The target is a TusA family sulfurtransferase protein from Oceanospirillales; the sequence shown may be one domain of it.

Target sequence: MQTNIKQDIIDASGLACPLPLLKVKQWLARAEPGARLRVIADDPGSARDIPRFLAASPHQLLRETRTDNIWVGEIEAGQ

Starting binder, the first baseline: SNYYEEYIYADDDKFIIKADLYYAGDYNSLPRSENPVTFEDENGYVWEAYKEEKGDYIYVYVRRIR

The predicted pose of the binder on its target:
Amino acid sequence: MQTNIKQDIIDASGLACPLPLLKVKQWLARAEPGARLRVIADDPGSARDIPRFLAASPHQLLRETRTDNIWVGEIEAGQ
Amino acid sequence: SNYYEEYIYADDDKFIIKADLYYAGDYNSLPRSENPVTFEDENGYVWEAYKEEKGDYIYVYVRRIR
Repeated sequence: MQTNIKQDIIDASGLACPLPLLKVKQWLARAEPGARLRVIADDPGSARDIPRFLAASPHQLLRETRTDNIWVGEIEAGQ
Repeated sequence: SNYYEEYIYADDDKFIIKADLYYAGDYNSLPRSENPVTFEDENGYVWEAYKEEKGDYIYVYVRRIR
């Protein structure tokens, strides 16, 4: 089914590590396959930890950017 | 799960991660149970998180409280 996939946003700016990773894990545990999430994080761990978690998971990192200390990722839930 | 951790419990309102203590990374930044940290999810529910260390493992508890 095309185009009506809901995209959620987690703005984790200002949250200390590992809270952005934990929020992403919590969201993914409840997500339907194909659901999409945008994550914004600025802690020192997320730019390393979130992509590493996703790479070992059925979920997919669709794109990411890193600007100054802000990481933004777009994720698609797998299964 | 990844190489150094696994979910040992998971349902809609709670999950527990068991990780190798020597590879726990930023899980070590979590407070212990007497001062848990809180965060909101996308639906406005409130969760708490904290760690416990037992033997060679760190356990990360994440649960909804509101």

All structures and outcomes here are computed, not measured: each reported effect rests on how a structure prediction model scored the interface.

The first variant carried Glu5→Arg, Asp12→Pro and Asp26→Asn. In the baseline, Glu5 on the binder's first strand formed a salt bridge with the target's Lys25. Asp12, in a loop, used its backbone to hydrogen-bond the target's Arg30. Asp26, in another loop, packed against the target's Cys17 and paired with its Arg48, though close to the like-charged Asp49. Predicted affinity after the three substitutions stood far below that of the baseline, which was kept. No dependable placement of the binder emerged, so there were no new contacts to read. Arg5 would probably repel Lys25, but the three effects can't be separated.

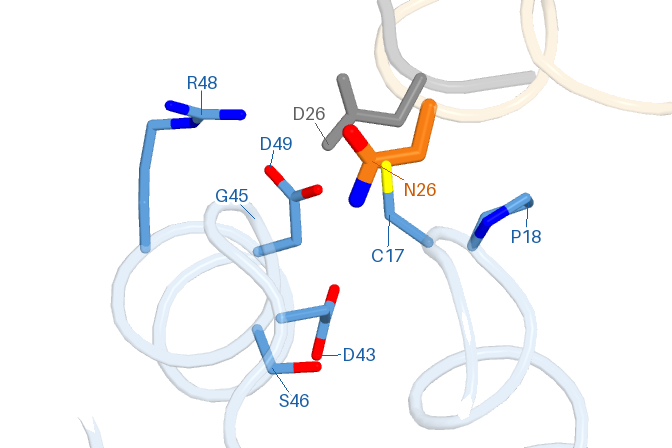
Close-up of Asp26→Asn laid onto the earlier pose, with the old side chain in gray, the new one in orange and target residues including Cys17, Arg48 and Asp49 in blue. Here and below, any dashes link polar atoms that lie close in one sampled model; the description keeps to bonds found in a majority of the models.

The next variant changed only Glu5→Ala, at the same first-strand position facing the target's Lys25. Relative to the baseline, it probably bound far worse, and the baseline stayed. The binder was again not placed with confidence. Alanine has no charge to offer Lys25, so loss of the salt bridge is the likely reason.

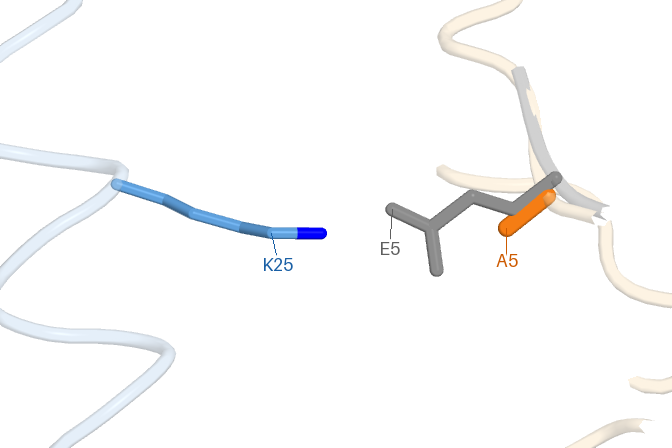
Close-up of Glu5→Ala laid onto the earlier pose, with the target's Lys25.

Another variant combined Asp26→Ile, Asp41→Ser and Val60→Tyr. Asp26 had the loop contacts already described, Asp41 on the third strand packed against the target's Gln26, and Val60 on the fifth strand packed against its Leu22. Applied to the baseline, the trio was predicted to disfavor binding strongly, and it was dropped. The model settled on no clear pose. Isoleucine can't form the salt bridge Asp26 made with Arg48, which may have contributed, but nothing here isolates one substitution.

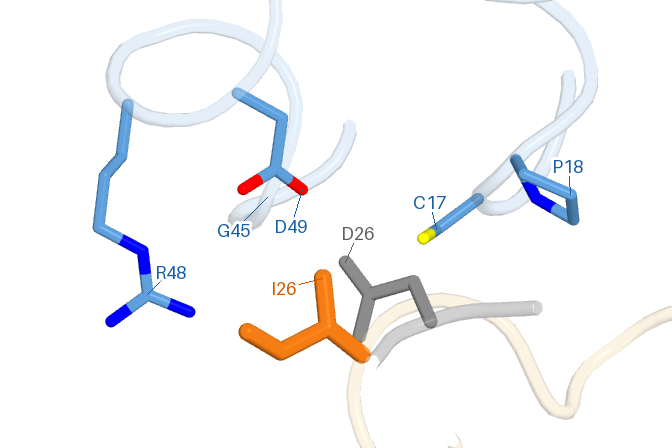
Close-up of Asp26→Ile, with target residues including Cys17, Arg48 and Asp49.

Phe39→Met was tried alone. Phe39 sits on the third strand, where its ring lay against the target's Lys23. Bearing this substitution, the binder was predicted to bind the target less strongly, a plain drop rather than a large one, and the baseline was unchanged. The new contacts could not be read reliably. Methionine is also hydrophobic but lacks an aromatic ring, which may be what this spot missed.

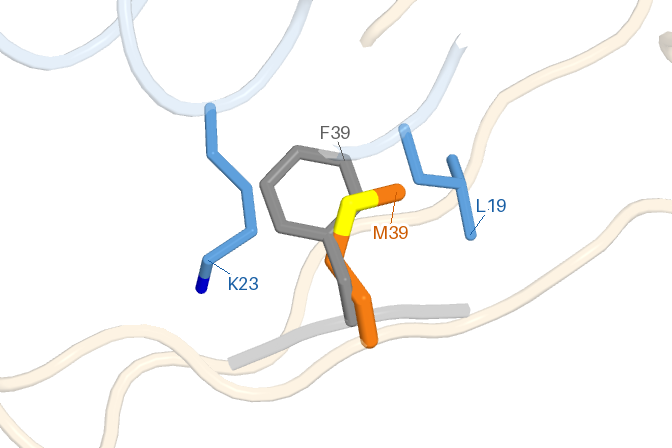
Close-up of Phe39→Met laid onto the earlier pose, with the target's Leu19 and Lys23.

The following variant joined Phe15→Tyr, Leu30→Asn and Glu42→Ala. Phe15 on the second strand packed against the target's Gln26, Leu30 in a loop against its Pro18 and Leu22, and Glu42 in a loop against its Trp27. Together they likely disfavored complex formation by a wide margin, so none was carried forward. No trustworthy pose was found. Asn30 would put a polar group against two nonpolar target residues, a plausible part of the loss, though the blame can't be divided.

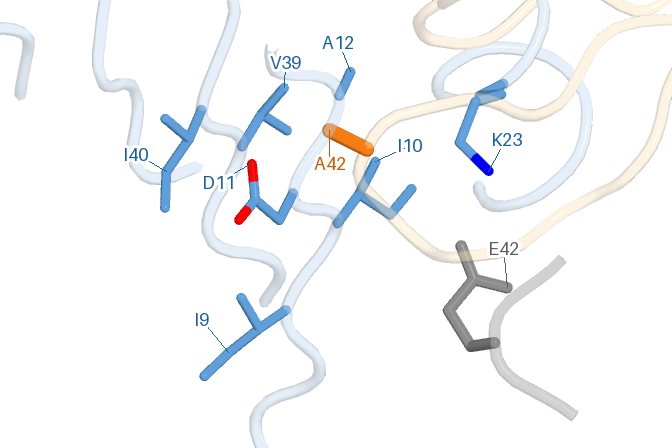
Close-up of Glu42→Ala laid onto the earlier pose, with target residues including Ile9, Asp11 and Lys23.

Asp13→Leu came next, on its own. Asp13 lies in a loop and made only slight contact with the target's Arg30. Predicted affinity after this substitution stood far below that of the baseline, which remained in place. The binder's position was left uncertain. Leucine removes a negative charge near a positive one, but so slight a contact doesn't by itself explain so large a drop.

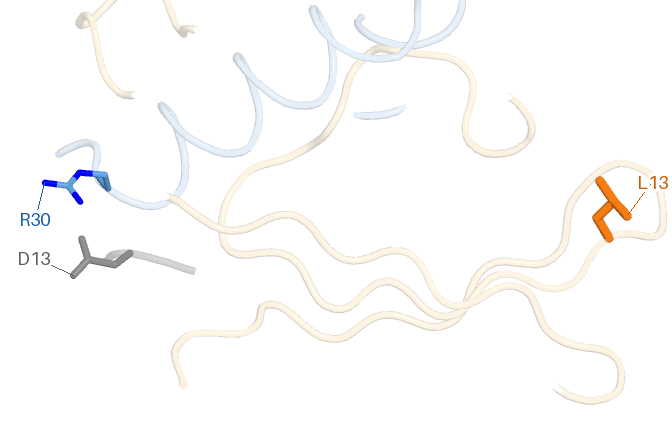
Close-up of Asp13→Leu laid onto the earlier pose, with the target's Arg30.

Glu42→Asn was then tested alone, at the loop position that had packed against the target's Trp27. Relative to the baseline, it probably bound far better, and it became the new baseline. The Asn42 side chain hydrogen-bonded to the backbone of the target's Ile9. Elsewhere, the binder's Tyr3 now packed against the target's Ala56, and its Ile17 against Lys25. Asparagine can hydrogen-bond without carrying the acid's negative charge, which probably suits this spot.

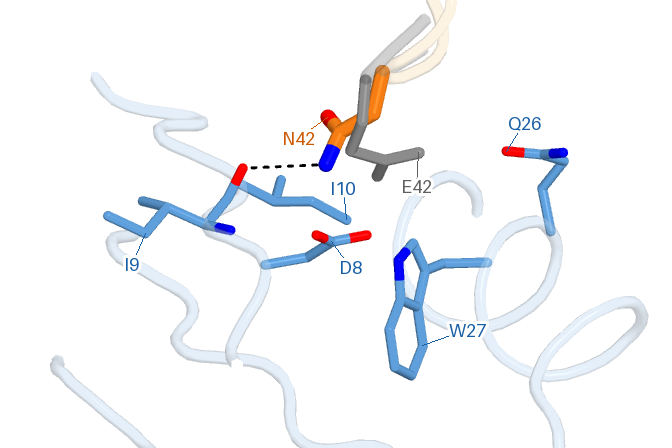
Close-up of Glu42→Asn, with target residues including Ile9, Gln26 and Trp27.

On this baseline, a variant combined Glu5→Lys, Ile17→Leu and Ser29→Ala. Glu5 still held its salt bridge with the target's Lys25, second-strand Ile17 packed against the same lysine, and Ser29, in a loop, just reached the target's Cys17. Applied to the baseline, the set was predicted to disfavor binding strongly, and it was not kept. No firm pose resulted. Lys5 would set two positive charges against each other, a likely contributor, though the other two changes were not tested separately.

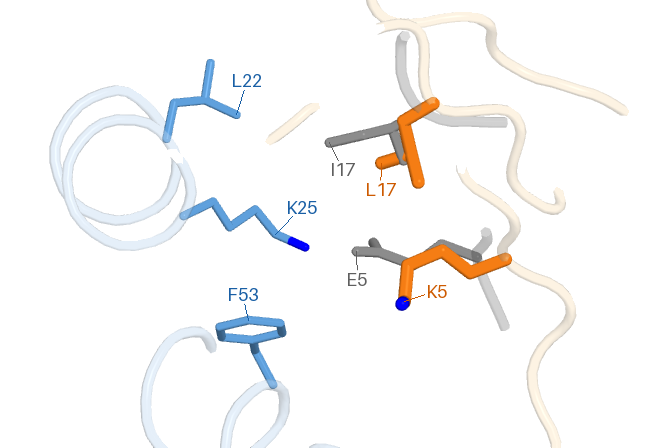
Close-up of Glu5→Lys and Ile17→Leu laid onto the earlier pose, with the target's Leu22, Lys25 and Phe53.

Tyr7→Ile was tried singly. Tyr7, on the first strand, made only a slight contact with the target's Lys25. Bearing this substitution, the binder was predicted to bind the target far less strongly, and the baseline held. Ile7 packed against the target's Ala29. Other contacts were traded: the binder's Asp12 gained a salt bridge with Arg30, while its Ile17 lost Lys25 and its Val60 lost Leu22. With gains and losses this mixed, the contacts don't explain the size of the drop.

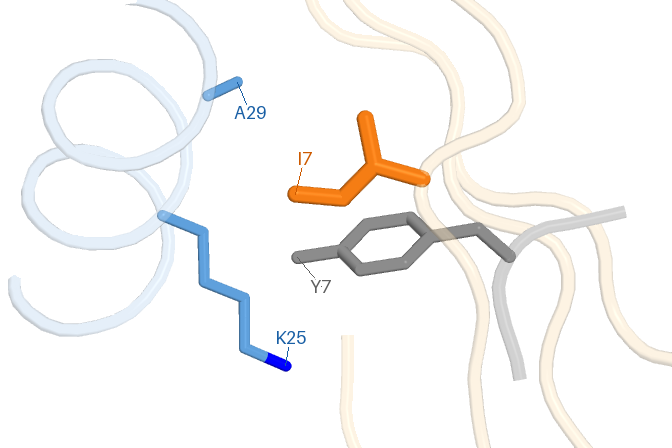
Close-up of Tyr7→Ile, with the target's Lys25 and Ala29.

Phe15→Leu followed, on the second strand, where the phenylalanine had packed against the target's Gln26. This substitution likely favored complex formation, a plain gain, and was carried forward. Leu15 kept Gln26 and added the target's Leu22. The binder's Asp11 now hydrogen-bonded to Gln26 through its backbone and packed against Arg30, and its Tyr7 packed against Ala29, though Ile17 let go of Lys25. A smaller nonpolar side chain probably fits better beside Leu22.

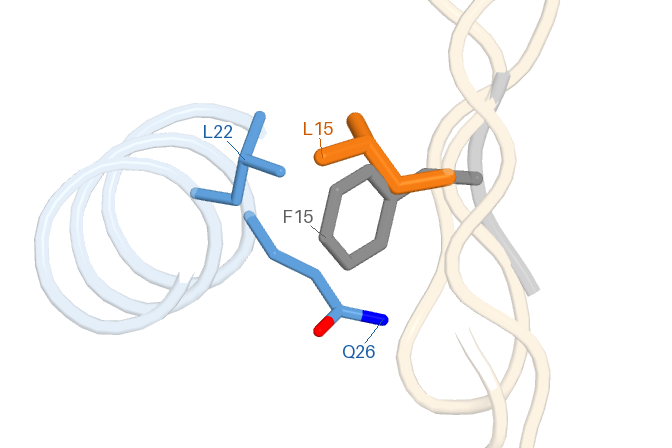
Close-up of Phe15→Leu, the old binder laid onto the new pose, with the target's Leu22 and Gln26.

With Leu15 in place, Phe39→Leu was tested alone. Phe39 now packed against the target's Leu15, Leu19 and Lys23. Predicted affinity after the substitution stood far below that of the baseline, which was retained. Leu39 touched the same three target residues, while nearby the salt bridge to Lys25 passed from the binder's Glu5 to its Glu6. Since the direct contacts match, they don't account for the drop; the loss of the bulky aromatic ring is a tentative reason.

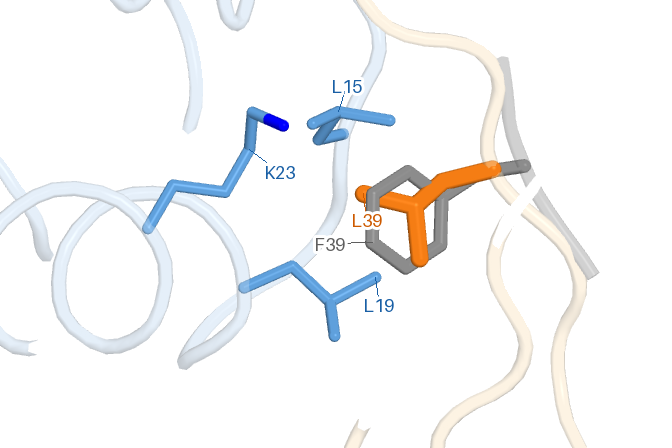
Close-up of Phe39→Leu, with the target's Leu15, Leu19 and Lys23.

The next variant held Lys14→Pro, Asn42→Glu and Val60→Leu. Lys14 on the second strand only grazed the target's Gln26. Asn42 hydrogen-bonded through its side chain to the backbone of the target's Ile9 and Asp11 and packed against Ile10 and Asp11, while Val60 packed against Leu22. Relative to the baseline, the triple variant probably bound far worse, and it was set aside. Its pose was unresolved. Glu42 would bring a negative charge close to Asp11, a likely handicap, though not one shown in isolation.

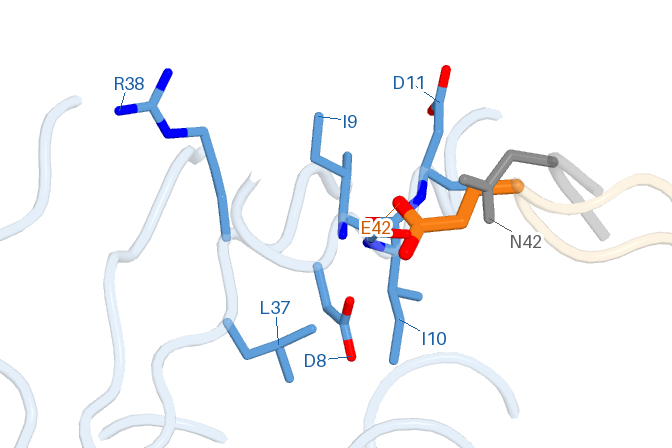
Close-up of Asn42→Glu laid onto the earlier pose, with target residues including Ile9, Ile10 and Asp11.

Asp11→Trp was a single change on the first strand, where Asp11 hydrogen-bonded through its backbone to the target's Gln26 and packed against Arg30. Applied to the baseline, it was predicted to disfavor binding strongly, and the baseline stood. Trp11's backbone hydrogen-bonded to Arg30 instead, the binder's Tyr7 lost Ala29, and its Leu15 lost Leu22. Tryptophan is far larger and has no negative charge to set near Arg30, which probably explains part of the loss.

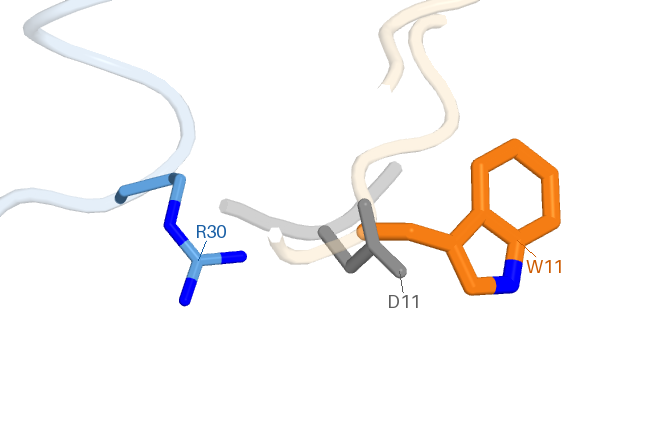
Close-up of Asp11→Trp, the old binder laid onto the new pose, with the target's Arg30.

A further variant brought together Tyr7→Ile, Leu30→Ile and Val37→Tyr. Tyr7 packed against the target's Lys25 and Ala29, Leu30 against its Pro18, and third-strand Val37 barely met its Leu19. Bearing the three substitutions, the binder was predicted to bind the target more strongly, a plain gain, and all three joined the baseline. Ile7 and Ile30 kept their predecessors' contacts, and Tyr37 packed properly against Leu19. The binder's Asp26 gained a salt bridge with Arg52. Tyrosine's larger surface may have helped at 37, but the gain belongs to the set; Tyr7→Ile alone had been unfavorable when Phe15 was still present.

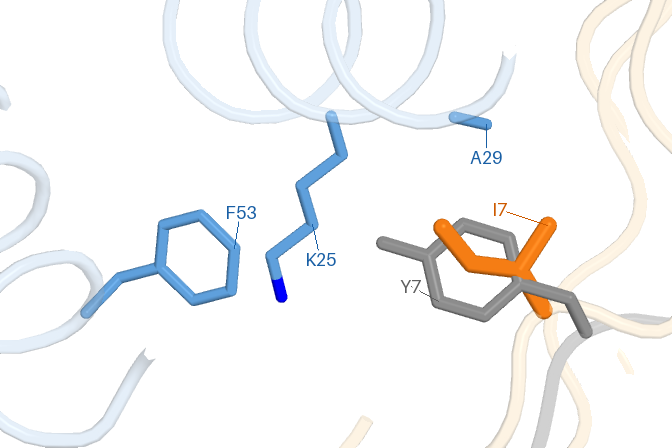
Close-up of Tyr7→Ile, with the target's Lys25, Ala29 and Phe53.

Glu5→Asp, Tyr27→Ile and Val62→Leu were then combined. Glu5 formed its salt bridge with the target's Lys25, Tyr27 in a loop hydrogen-bonded to that lysine and packed against Leu22, and Val62 on the fifth strand also packed against Leu22. The trio likely disfavored complex formation by a wide margin, and the baseline was unchanged. No pose could be relied on. Asp5 is shorter than glutamate and Ile27 can't replace tyrosine's side-chain hydrogen bond, so Lys25 was probably less well served, but the shares are unknown.

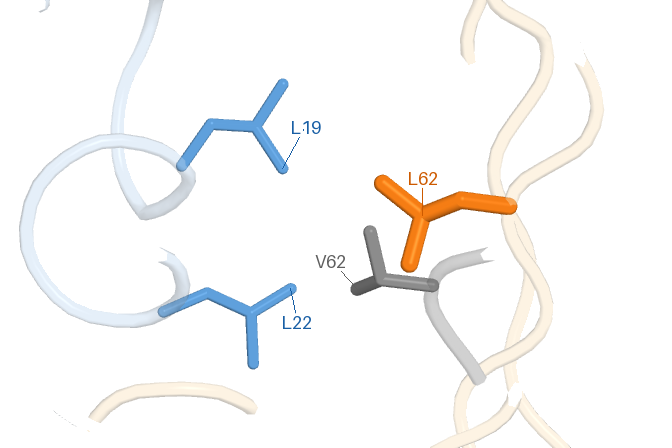
Close-up of Val62→Leu, with the target's Leu19 and Leu22.

Another variant carried Ile30→Trp, Phe39→Met and Asn42→Lys. Ile30 packed against the target's Pro18 and Phe39 against its Leu15 and Leu19. Asn42's side chain hydrogen-bonded to the backbone of Asp11 and Ser13 and to the Asp11 side chain. Predicted affinity after these substitutions stood far below that of the baseline, and none was kept. Trp30 added Leu22, Met39 swapped Leu15 for Pro18, and Lys42 formed a salt bridge with Asp11. Yet the whole pose shifted, and the binder's Leu15 and Tyr27 both lost Leu22. Good local contacts at 42 evidently didn't offset the rest; the cause can't be pinned to one change.

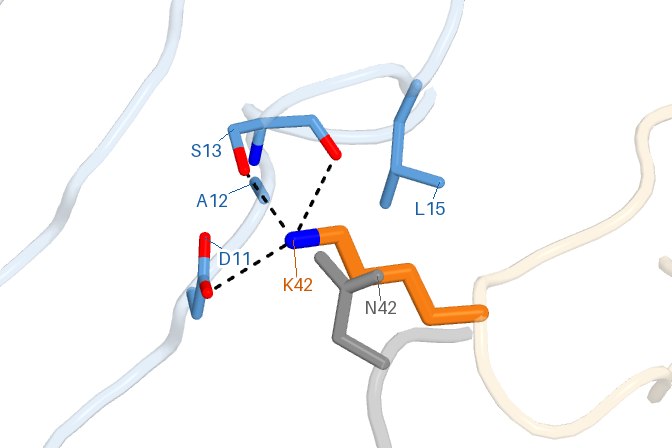
Close-up of Asn42→Lys, with the target's Asp11, Ala12, Ser13 and Leu15.

The best design overall was therefore the baseline with Ile7, Leu15, Ile30, Tyr37 and Asn42, predicted to bind far more strongly than the starting binder.

Best binder: SNYYEEIIYADDDKLIIKADLYYAGDYNSIPRSENPYTFEDNNGYVWEAYKEEKGDYIYVYVRRIR

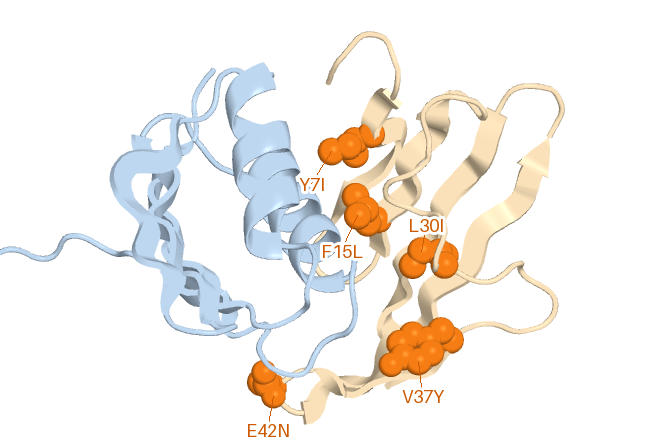
The whole complex, with the target in pale blue, the binder in pale orange and the side chains that differ from the start as orange spheres.

For this target, the predictions favored a binder that meets a positively charged, partly greasy surface with matching chemistry. Position 5 needs glutamate for Lys25: alanine alone was strongly unfavorable, and arginine, lysine and aspartate all appeared in losing sets. Aspartates at 11 and 13, near Arg30, were best left alone. Position 39 wants phenylalanine, since methionine and leucine each lost when tried singly. Position 15 favored leucine, against Leu22 and Gln26. Position 42, beside Asp11, favored a small, neutral, hydrogen-bonding asparagine; alanine, glutamate and lysine there came only in losing combinations.

Other lessons are looser. Isoleucine at 7 and 30 and tyrosine at 37 succeeded as a group, and isoleucine at 7 failed alone on an earlier baseline, so its value seems to depend on its surroundings. Asp26, Tyr27 and Val62 make contacts worth keeping, though their replacements were only tested alongside others. What to avoid is positive charge facing Lys25, loss of acidic groups near Arg30, and trusting a new contact by itself: several variants gained contacts and were still predicted to bind worse.